# Nanobody mutations against an acyl carrier protein from Streptomyces arenae

The target is the acyl carrier protein from Streptomyces arenae, possibly one domain of a longer protein; such proteins carry growing acyl chains during biosynthesis. The binder is a nanobody of 120 residues. Both are numbered sequentially along the chains shown, so the nanobody numbers follow no antibody scheme. The structures and the changes in binding described here all come from a prediction model; none was measured in a laboratory.

Target sequence: MSLDALKTILVDSFQIPADQITAEAVPADIGLDSLAFVELSLILEKDLDIKISDDELTDAPTLRDIAALMNERSTMA

Starting nanobody sequence: QVQLQESGGGLVQPGGSLRLSCAASGSISRINFSGWYRQAPGKQREQVATIIGPSLTNYADSVKGRFTISRDNAKNTVYLQMNSLKPEDTAVYYCNAYFQLGSGRGGESWGQGTQVTVSS

The predicted pose of the binder on its target:
Amino acid sequence: MSLDALKTILVDSFQIPADQITAEAVPADIGLDSLAFVELSLILEKDLDIKISDDELTDAPTLRDIAALMNERSTMA
Amino acid sequence: QVQLQESGGGLVQPGGSLRLSCAASGSISRINFSGWYRQAPGKQREQVATIIGPSLTNYADSVKGRFTISRDNAKNTVYLQMNSLKPEDTAVYYCNAYFQLGSGRGGESWGQGTQVTVSS
Repeated sequence: MSLDALKTILVDSFQIPADQITAEAVPADIGLDSLAFVELSLILEKDLDIKISDDELTDAPTLRDIAALMNERSTMA
Repeated sequence: QVQLQESGGGLVQPGGSLRLSCAASGSISRINFSGWYRQAPGKQREQVATIIGPSLTNYADSVKGRFTISRDNAKNTVYLQMNSLKPEDTAVYYCNAYFQLGSGRGGESWGQGTQVTVSS
């Protein structure tokens, strides 16, 4: 669920080809820069009610780690 | 407890169309994320289409241009319009959704599945 949700955002809002979005992908390698992480943080809060800061997203080594943060922050209110 | 109920499956000829519905029941404030997945005999379940909020979408390459995911927030219902159906689309289709409950807590549910069979 969380990787599929992340993929939906990255495809639609960031125009990243779906085939580049894998659990092992490194965010910088698929074009996510510091501005992208700020925007991603805002989308996660606005559309998914998930609070993850841009700093936490920047520190995540892979998309799997971002999805894990999303799962962690979504299962408890 | 929130339950998802799929409907709209059935037998259809190649080139035909079906519209799947996934209705959520229970006390929810909104659907944050939802999607359609499918599983053909002997294969792994695969993502077909996903939607976040009113309009963020993603489609599997095999269905892009033929299938459209949409939602009706007033009815808490997610739809999959399937056009130009092919035998390869034959599968059980499952609805998945992540909800915000009235309490503010998040929840997730899966439907029981609806069979789609495309055969001449």

The site combines a greasy surface with acidic residues. Target A5, T8, I9 and V11 lie on one helix, with D4 and D12 on the same stretch. Target D47 and L48 end another helix, followed by D49 and I50 in a loop. Target M1 and the C-terminal residues S74 to A77 complete the site.

In the starting model, CDR1 places binder F33 against target M1, D4 and A5, while binder R30 and N32 make polar contacts around target K46, L48 and D49. In CDR2, I52 covers target A5, T8, I9, D47 and L48; T50 hydrogen-bonds to T8, and L56 and N58 reach D12, T8 and V11. CDR3 contributes Y98 against target M1, Q100 against D49 and R105 against A77. Each mutant below is compared with the parent sequence, meaning the best design at that point.

1. The first mutant combines Q to K at position 100 with G to H at position 106, both in CDR3, and its predicted gain is large. It becomes the parent sequence. Binder G106 has no steady contact with the target, whereas H106 hydrogen-bonds to target D49 and T75, touches M76, and pairs backbone to backbone with T75 and A77. K100 makes only slight contact with target D49, less than Q100 did, though its positive charge plausibly suits that acidic neighbor. The two effects are not separated.

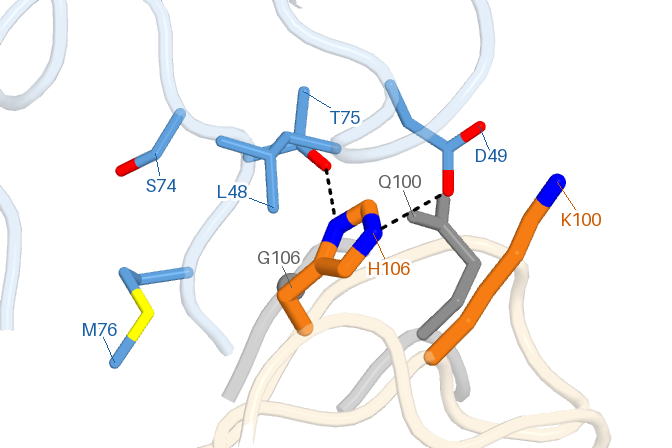
Q100K and G106H beside target residues L48, D49, S74, T75 and M76, with the old side chains in gray, the new ones in orange and the target in blue. Each close-up shows one of several predicted models, with close polar atoms joined by dashes; the description keeps to bonds found in a majority of the models.

2. With S to F at position 29 in CDR1 and L to I at position 56 in CDR2, predicted affinity falls, and the parent sequence stays. Binder residue 29 has no steady target contact before or after. I56 keeps L56's contact with target D12 and adds T8 and I9. K100 also gains a salt bridge with target D49, but R105 loses M76 and H106 loses its hydrogen bond to D49. These mixed changes do not clearly explain the loss.

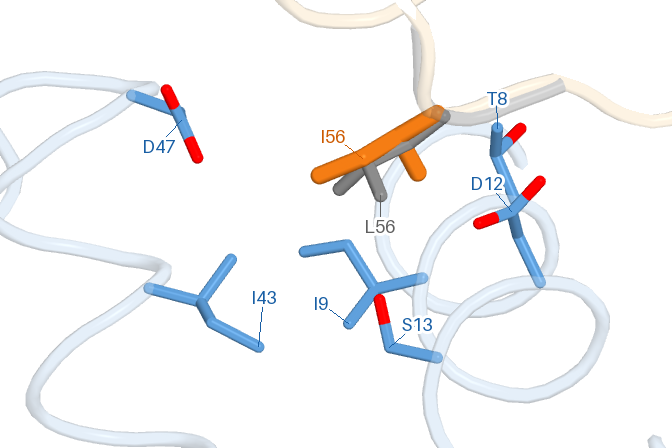
L56I near target residues T8, I9, D12, S13, I43 and D47.

3. N to D at position 58 in CDR2, paired with H to F at position 106 in CDR3, comes out behind in the prediction, so the parent sequence is kept. D58 gains a salt bridge with target K7 and still touches T8 and V11. F106 touches target D49 and S74 but loses the histidine's hydrogen bonds to D49 and T75 and its backbone pairing with T75 and A77. A likely reason is that phenylalanine's side chain cannot replace those polar contacts, though the pair leaves the blame unassigned.

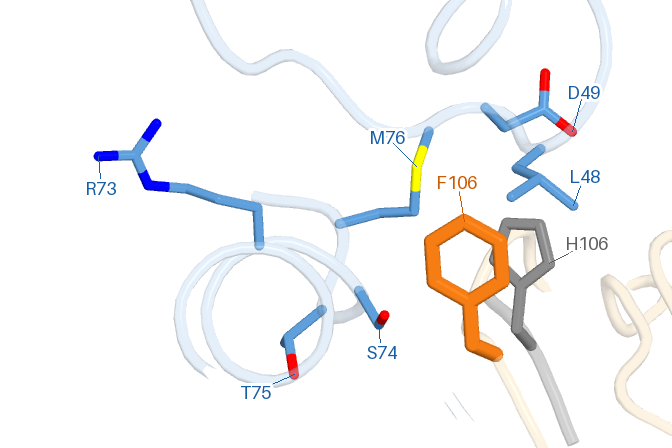
H106F near target residues L48, D49, R73, S74, T75 and M76.

4. Two CDR3 mutations, Y to W at position 98 and G to R at position 104, give a predicted loss, and the parent sequence does not change. Y98 rests on target M1 and M76; W98 keeps M1, gains I50 and loses M76. R104 adds backbone pairing with target A77, where G104 made only slight contact with T75. Elsewhere, binder R30 loses its salt bridge with target D49. Tryptophan's larger size may disturb the fit, but the arginine could equally be responsible.

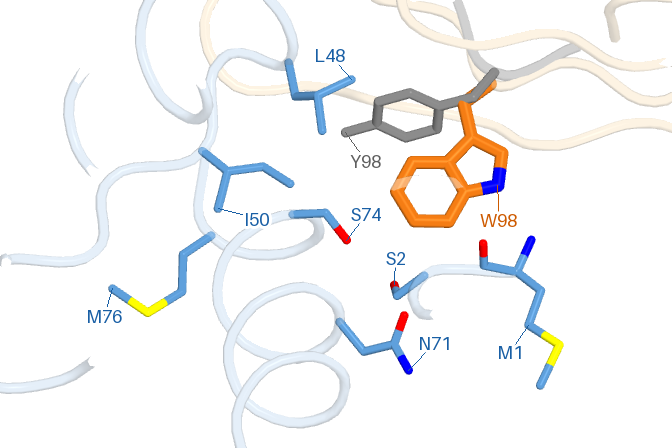
Y98W near target residues M1, S2, L48, I50, N71, S74 and M76.

5. F to I at position 33 in CDR1 and I to M at position 52 in CDR2 are together predicted to be severely damaging; the parent sequence remains. F33 covers target M1, D4 and A5, and I52 covers A5, T8, I9, D47 and L48. The mutant's placement is too uncertain for its new contacts to be read. Both mutations alter the apolar center of the interface, and isoleucine lacks phenylalanine's aromatic ring, but the pair does not show which change matters more.

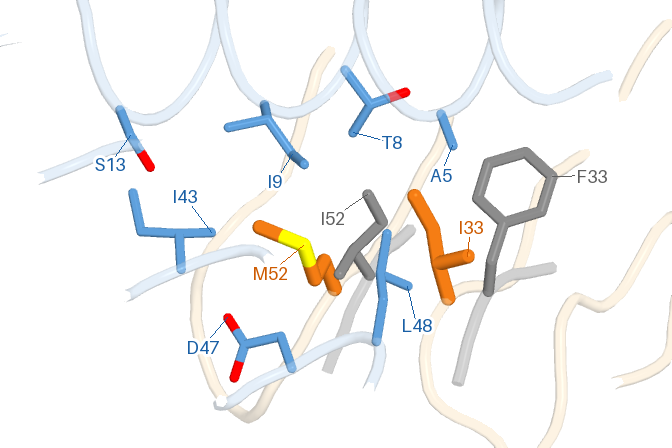
F33I and I52M near target residues A5, T8, I9, S13, I43, D47 and L48.

6. I to V at position 52 in CDR2 and Y to F at position 98 in CDR3 bring a clear predicted gain, and this mutant is the new parent sequence. V52 keeps target A5, T8, I9 and L48, giving up only D47. F98 keeps M1 and M76 and adds I50 and S74, while K100 now forms a salt bridge with target D49. Removing the tyrosine's hydroxyl leaves a less polar ring, which may suit I50 and the methionines. The valine's share is unknown.

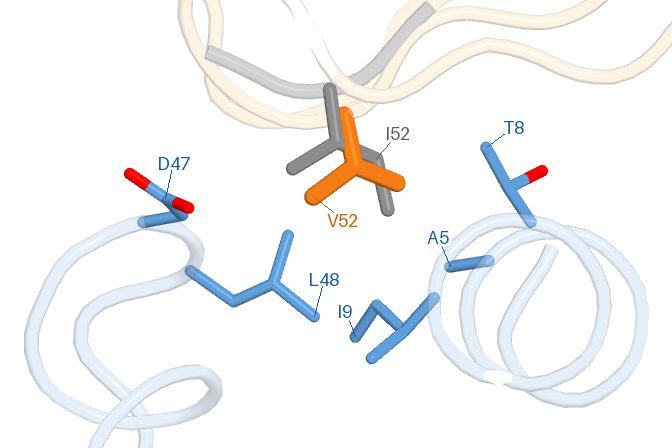
I52V near target residues A5, T8, I9, D47 and L48.

7. F to Y at position 99 and R to L at position 105, both in CDR3, are tolerated as a pair: predicted affinity is essentially level, and the parent sequence stands. Residue 99 has no steady target contact in either form. L105 still touches target T75 and A77 but loses the arginine's hydrogen bond to the backbone of M76. That bond appears to add little to the prediction, perhaps because the apolar contact survives.

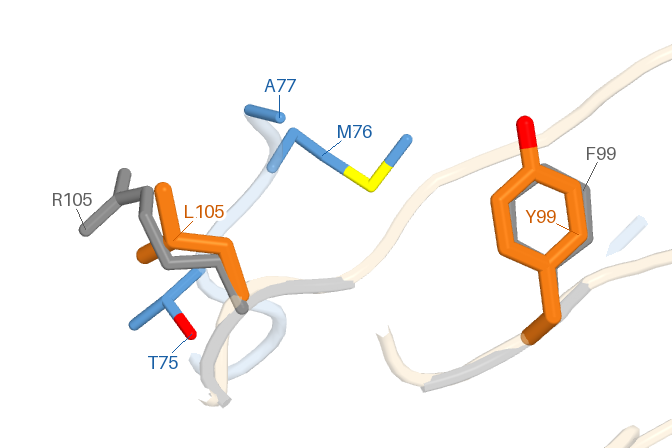
F99Y and R105L near target residues T75, M76 and A77.

8. R to I at position 30 and N to T at position 32, both in CDR1, leave the prediction about where it was, so the parent sequence is retained. I30 loses the arginine's salt bridge with target D49 and its hydrogen bond to the backbone of K46. T32 keeps the contact with target L48 but loses the asparagine's hydrogen bonds to D49 and the backbone of D47. H106 regains a hydrogen bond to D49, which may offset part of what is lost.

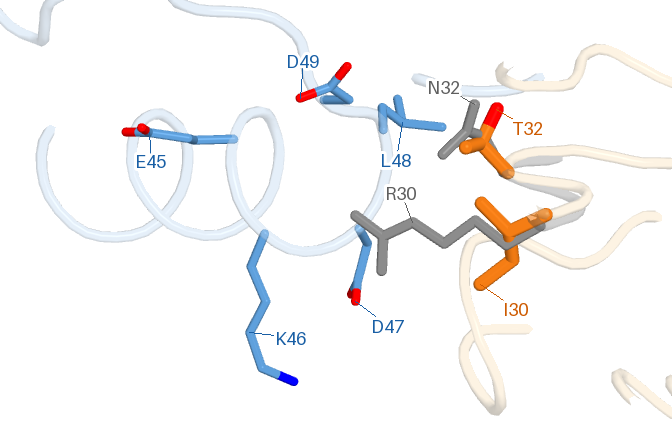
R30I and N32T near target residues E45, K46, D47, L48 and D49.

9. With N to S at position 58 in CDR2 and G to L at position 104 in CDR3, the modelled interface deteriorates, and the parent sequence holds. S58 still touches target T8 and V11, and L104, like G104, makes only slight contact with T75. The visible losses are elsewhere: F98 leaves target M76, and R105 loses T75 and its hydrogen bond to the M76 backbone. The contacts at the mutated positions do not explain the result.

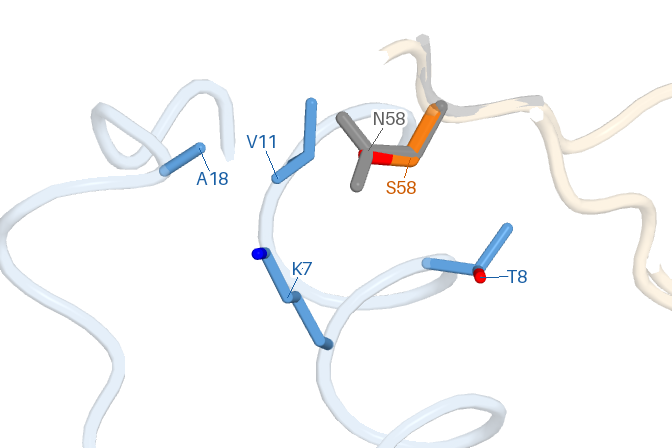
N58S near target residues K7, T8, V11 and A18.

10. L to E at position 56 in CDR2 and F to I at position 98 in CDR3 produce a large predicted loss; the parent sequence is unchanged. L56 touches target I9 and D12, and F98 touches M1, I50, S74 and M76. The model gives no dependable placement for this mutant, so its own contacts cannot be described. Glutamate would bring negative charge toward acidic D12, a plausible source of repulsion, but the lost aromatic ring at position 98 may matter as well.

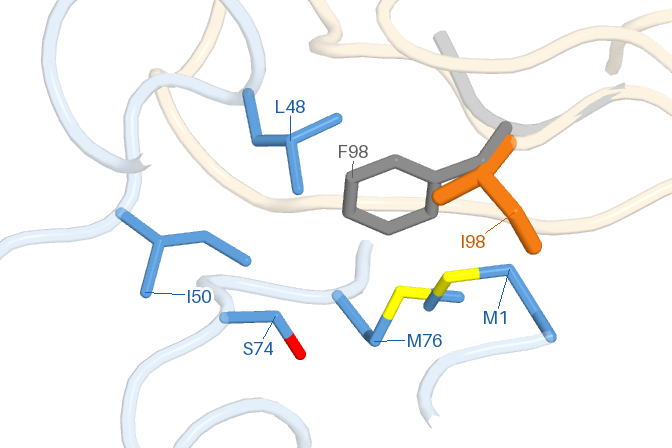
F98I, laid onto the earlier design's pose, near target residues M1, L48, I50, S74 and M76.

11. N to L at position 32 in CDR1 and R to L at position 105 in CDR3 come out clearly ahead in the prediction, and together they form the new parent sequence. L32 touches target L48 and D49 without N32's hydrogen bonds. L105 keeps T75 and A77 but not the bond to the M76 backbone. R30 also loses its contacts with K46 and D49. Leucine's apolar side chain plausibly suits target L48. R105L was neutral alongside F99Y, which hints at N32L as the larger contributor without proving it.

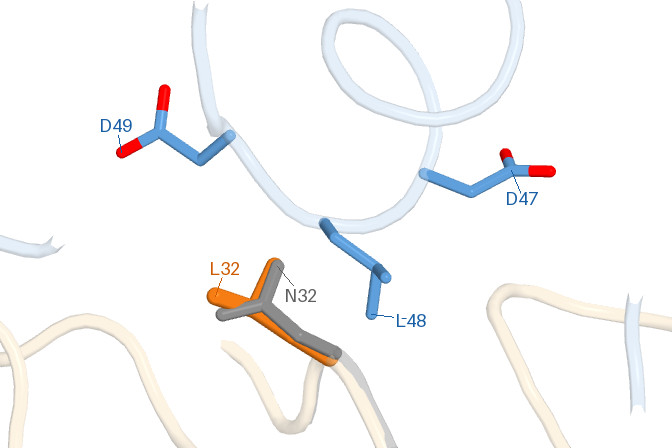
N32L near target residues D47, L48 and D49.

12. F to Y at position 33 in CDR1, with T to V at position 50 in CDR2, is predicted to be highly damaging, and the parent sequence stays in place. Y33 gains a hydrogen bond to the backbone of target M1 and a contact with L48, but loses D4. V50 still touches target T8, yet its side chain cannot form the hydrogen bond that T50 makes there. That loss is a plausible cause, although the added hydroxyl at position 33 may also contribute.

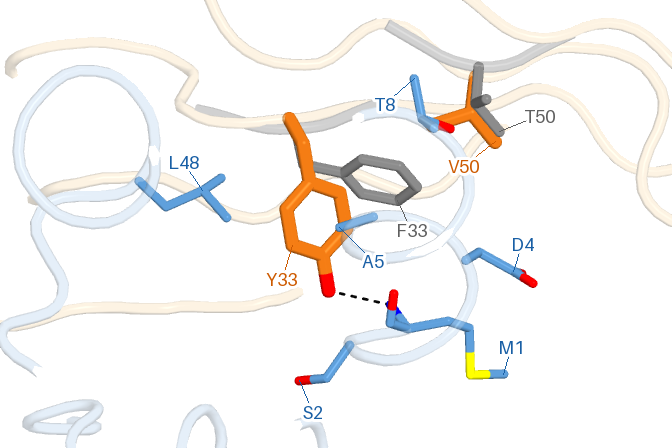
F33Y and T50V near target residues M1, S2, D4, A5, T8 and L48.

13. I to V at position 28 in CDR1 and P to D at position 54 in CDR2 are tolerated, with no real change in predicted affinity and no change of parent sequence. Neither form of residue 28 has a steady target contact. P54 only grazes target D47, and D54 has no steady contact at all. Both positions seem too peripheral to affect the prediction much.

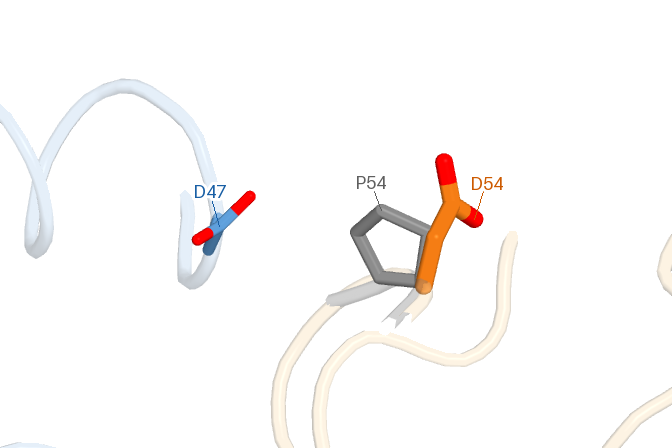
P54D near target residue D47.

14. G to Y at position 53 in CDR2 and K to T at position 100 in CDR3 lower the predicted affinity, leaving the parent sequence as it was. Y53 makes no more than slight contact with target D47, much like G53. T100 loses the lysine's salt bridge with target D49 and nearly all contact there. Losing the positive charge is the simplest explanation, but Y53 is not excluded. L32, L105 and H106 each lose a target contact too.

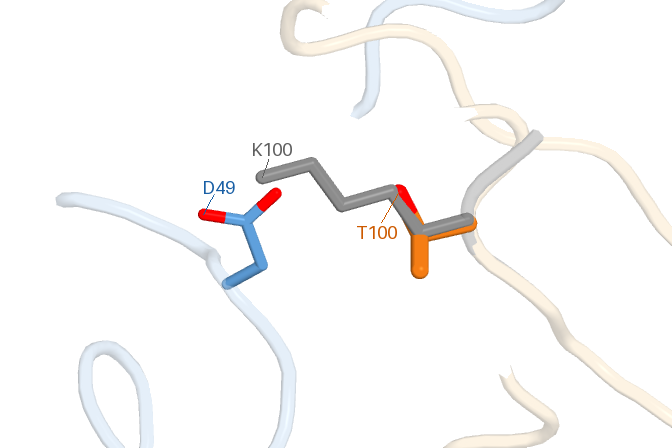
K100T near target residue D49.

15. N to L at position 58 in CDR2 and K to Y at position 100 in CDR3 are another predicted loss, and the parent sequence is kept. L58 retains target T8 and V11 and adds K7, so its contacts alone suggest no problem. Y100 gives up the salt bridge with target D49 and hardly contacts it. As tyrosine lacks lysine's positive charge, that exchange may account for the fall, though L58 could share in it.

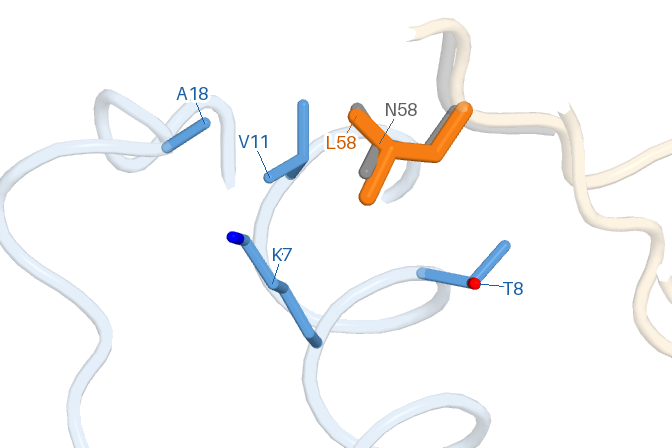
N58L near target residues K7, T8, V11 and A18.

16. L to V at position 32 in CDR1 and L to P at position 56 in CDR2 together cause a large predicted loss, so the parent sequence stands. V32 keeps target L48 but loses D49, and P56 keeps D12 but loses I9. Both new side chains are smaller than leucine, which may explain the reduced contact. How much each contributes remains open.

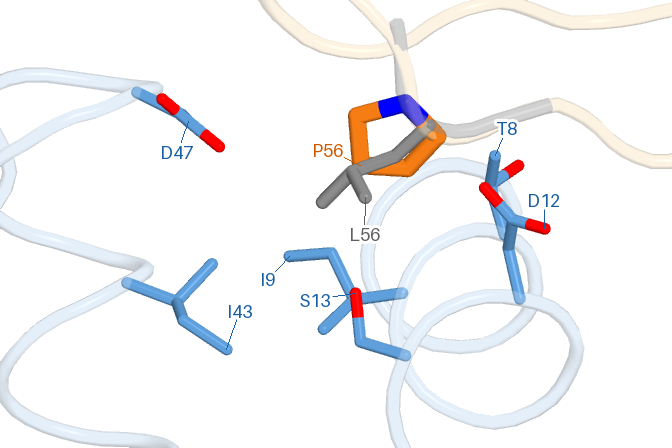
L56P near target residues T8, I9, D12, S13, I43 and D47.

17. F to Y at position 98 and H to Q at position 106, both in CDR3, put the mutant behind in the prediction, and the parent sequence is not replaced. Y98 keeps target M1 and gains M76 but loses I50 and S74. Q106 preserves the backbone pairing with target T75 and A77, but loses the histidine's hydrogen bond to D49. Restoring a polar hydroxyl beside I50 may be unfavorable, while the change at position 106 is an equally possible cause.

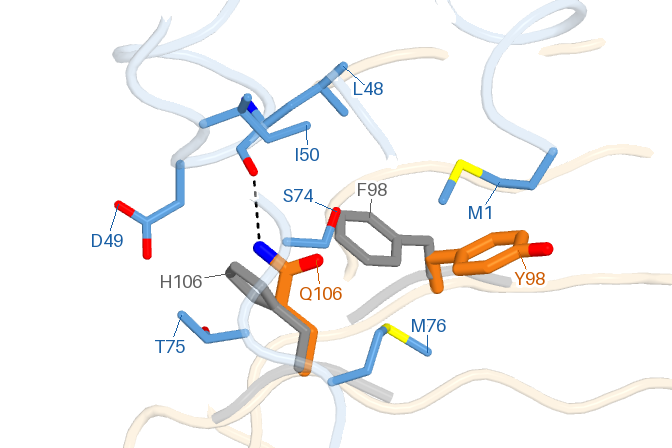
F98Y and H106Q near target residues M1, L48, D49, I50, S74, T75 and M76.

The best design overall is the parent sequence set by the N32L and R105L mutant. It also carries I52V, Y98F, Q100K and G106H, and its predicted affinity is far above that of the starting nanobody.

Final nanobody sequence: QVQLQESGGGLVQPGGSLRLSCAASGSISRILFSGWYRQAPGKQREQVATIVGPSLTNYADSVKGRFTISRDNAKNTVYLQMNSLKPEDTAVYYCNAFFKLGSGLHGESWGQGTQVTVSS

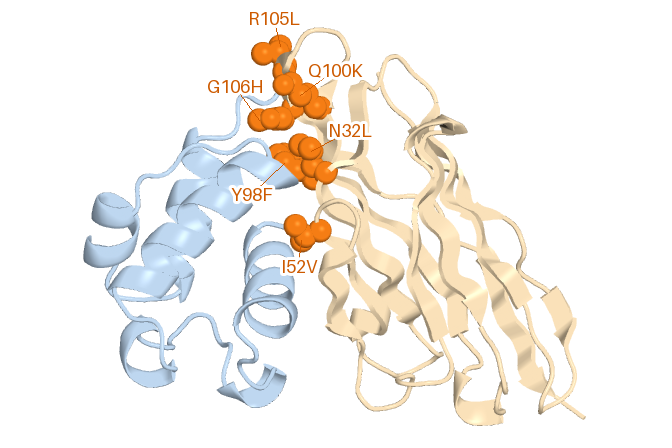
The final complex, with the target in pale blue, the nanobody in pale orange, and the side chains that differ from the start as orange spheres.

For this target, the predictions favor an apolar core with a few well-placed polar contacts. Binder F33 covers target M1, D4 and A5; isoleucine and tyrosine there both appear in badly damaged mutants, each with a second mutation. V52 sits well against A5, T8, I9 and L48, while methionine appears only in a failed pair. Leucine is the best choice seen at position 56, beside I9 and D12: isoleucine, glutamate and proline all accompany losses. At position 32, leucine suits L48 and D49, threonine is tolerated in an earlier parent, and valine accompanies a large loss.

At position 98, the predictions favor phenylalanine near M1, I50 and S74 over tyrosine, tryptophan or isoleucine. Lysine is favored at position 100, where its charge can meet target D49; threonine and tyrosine lose that salt bridge. Histidine at position 106 joins D49 to the C-terminal residues, and neither phenylalanine nor glutamine matches it in the pairs tried. T50 is worth keeping for its hydrogen bond to T8, though only one paired mutation tests it.

N58 also merits caution: aspartate, serine and leucine all accompany losses, even though contacts with T8 and V11 persist. By contrast, R30 and R105 can lose polar contacts without a predicted penalty in the pairs tried. The main things to avoid are negative charge near D12, loss of positive charge near D49, and changes to the apolar core that are judged by contacts alone.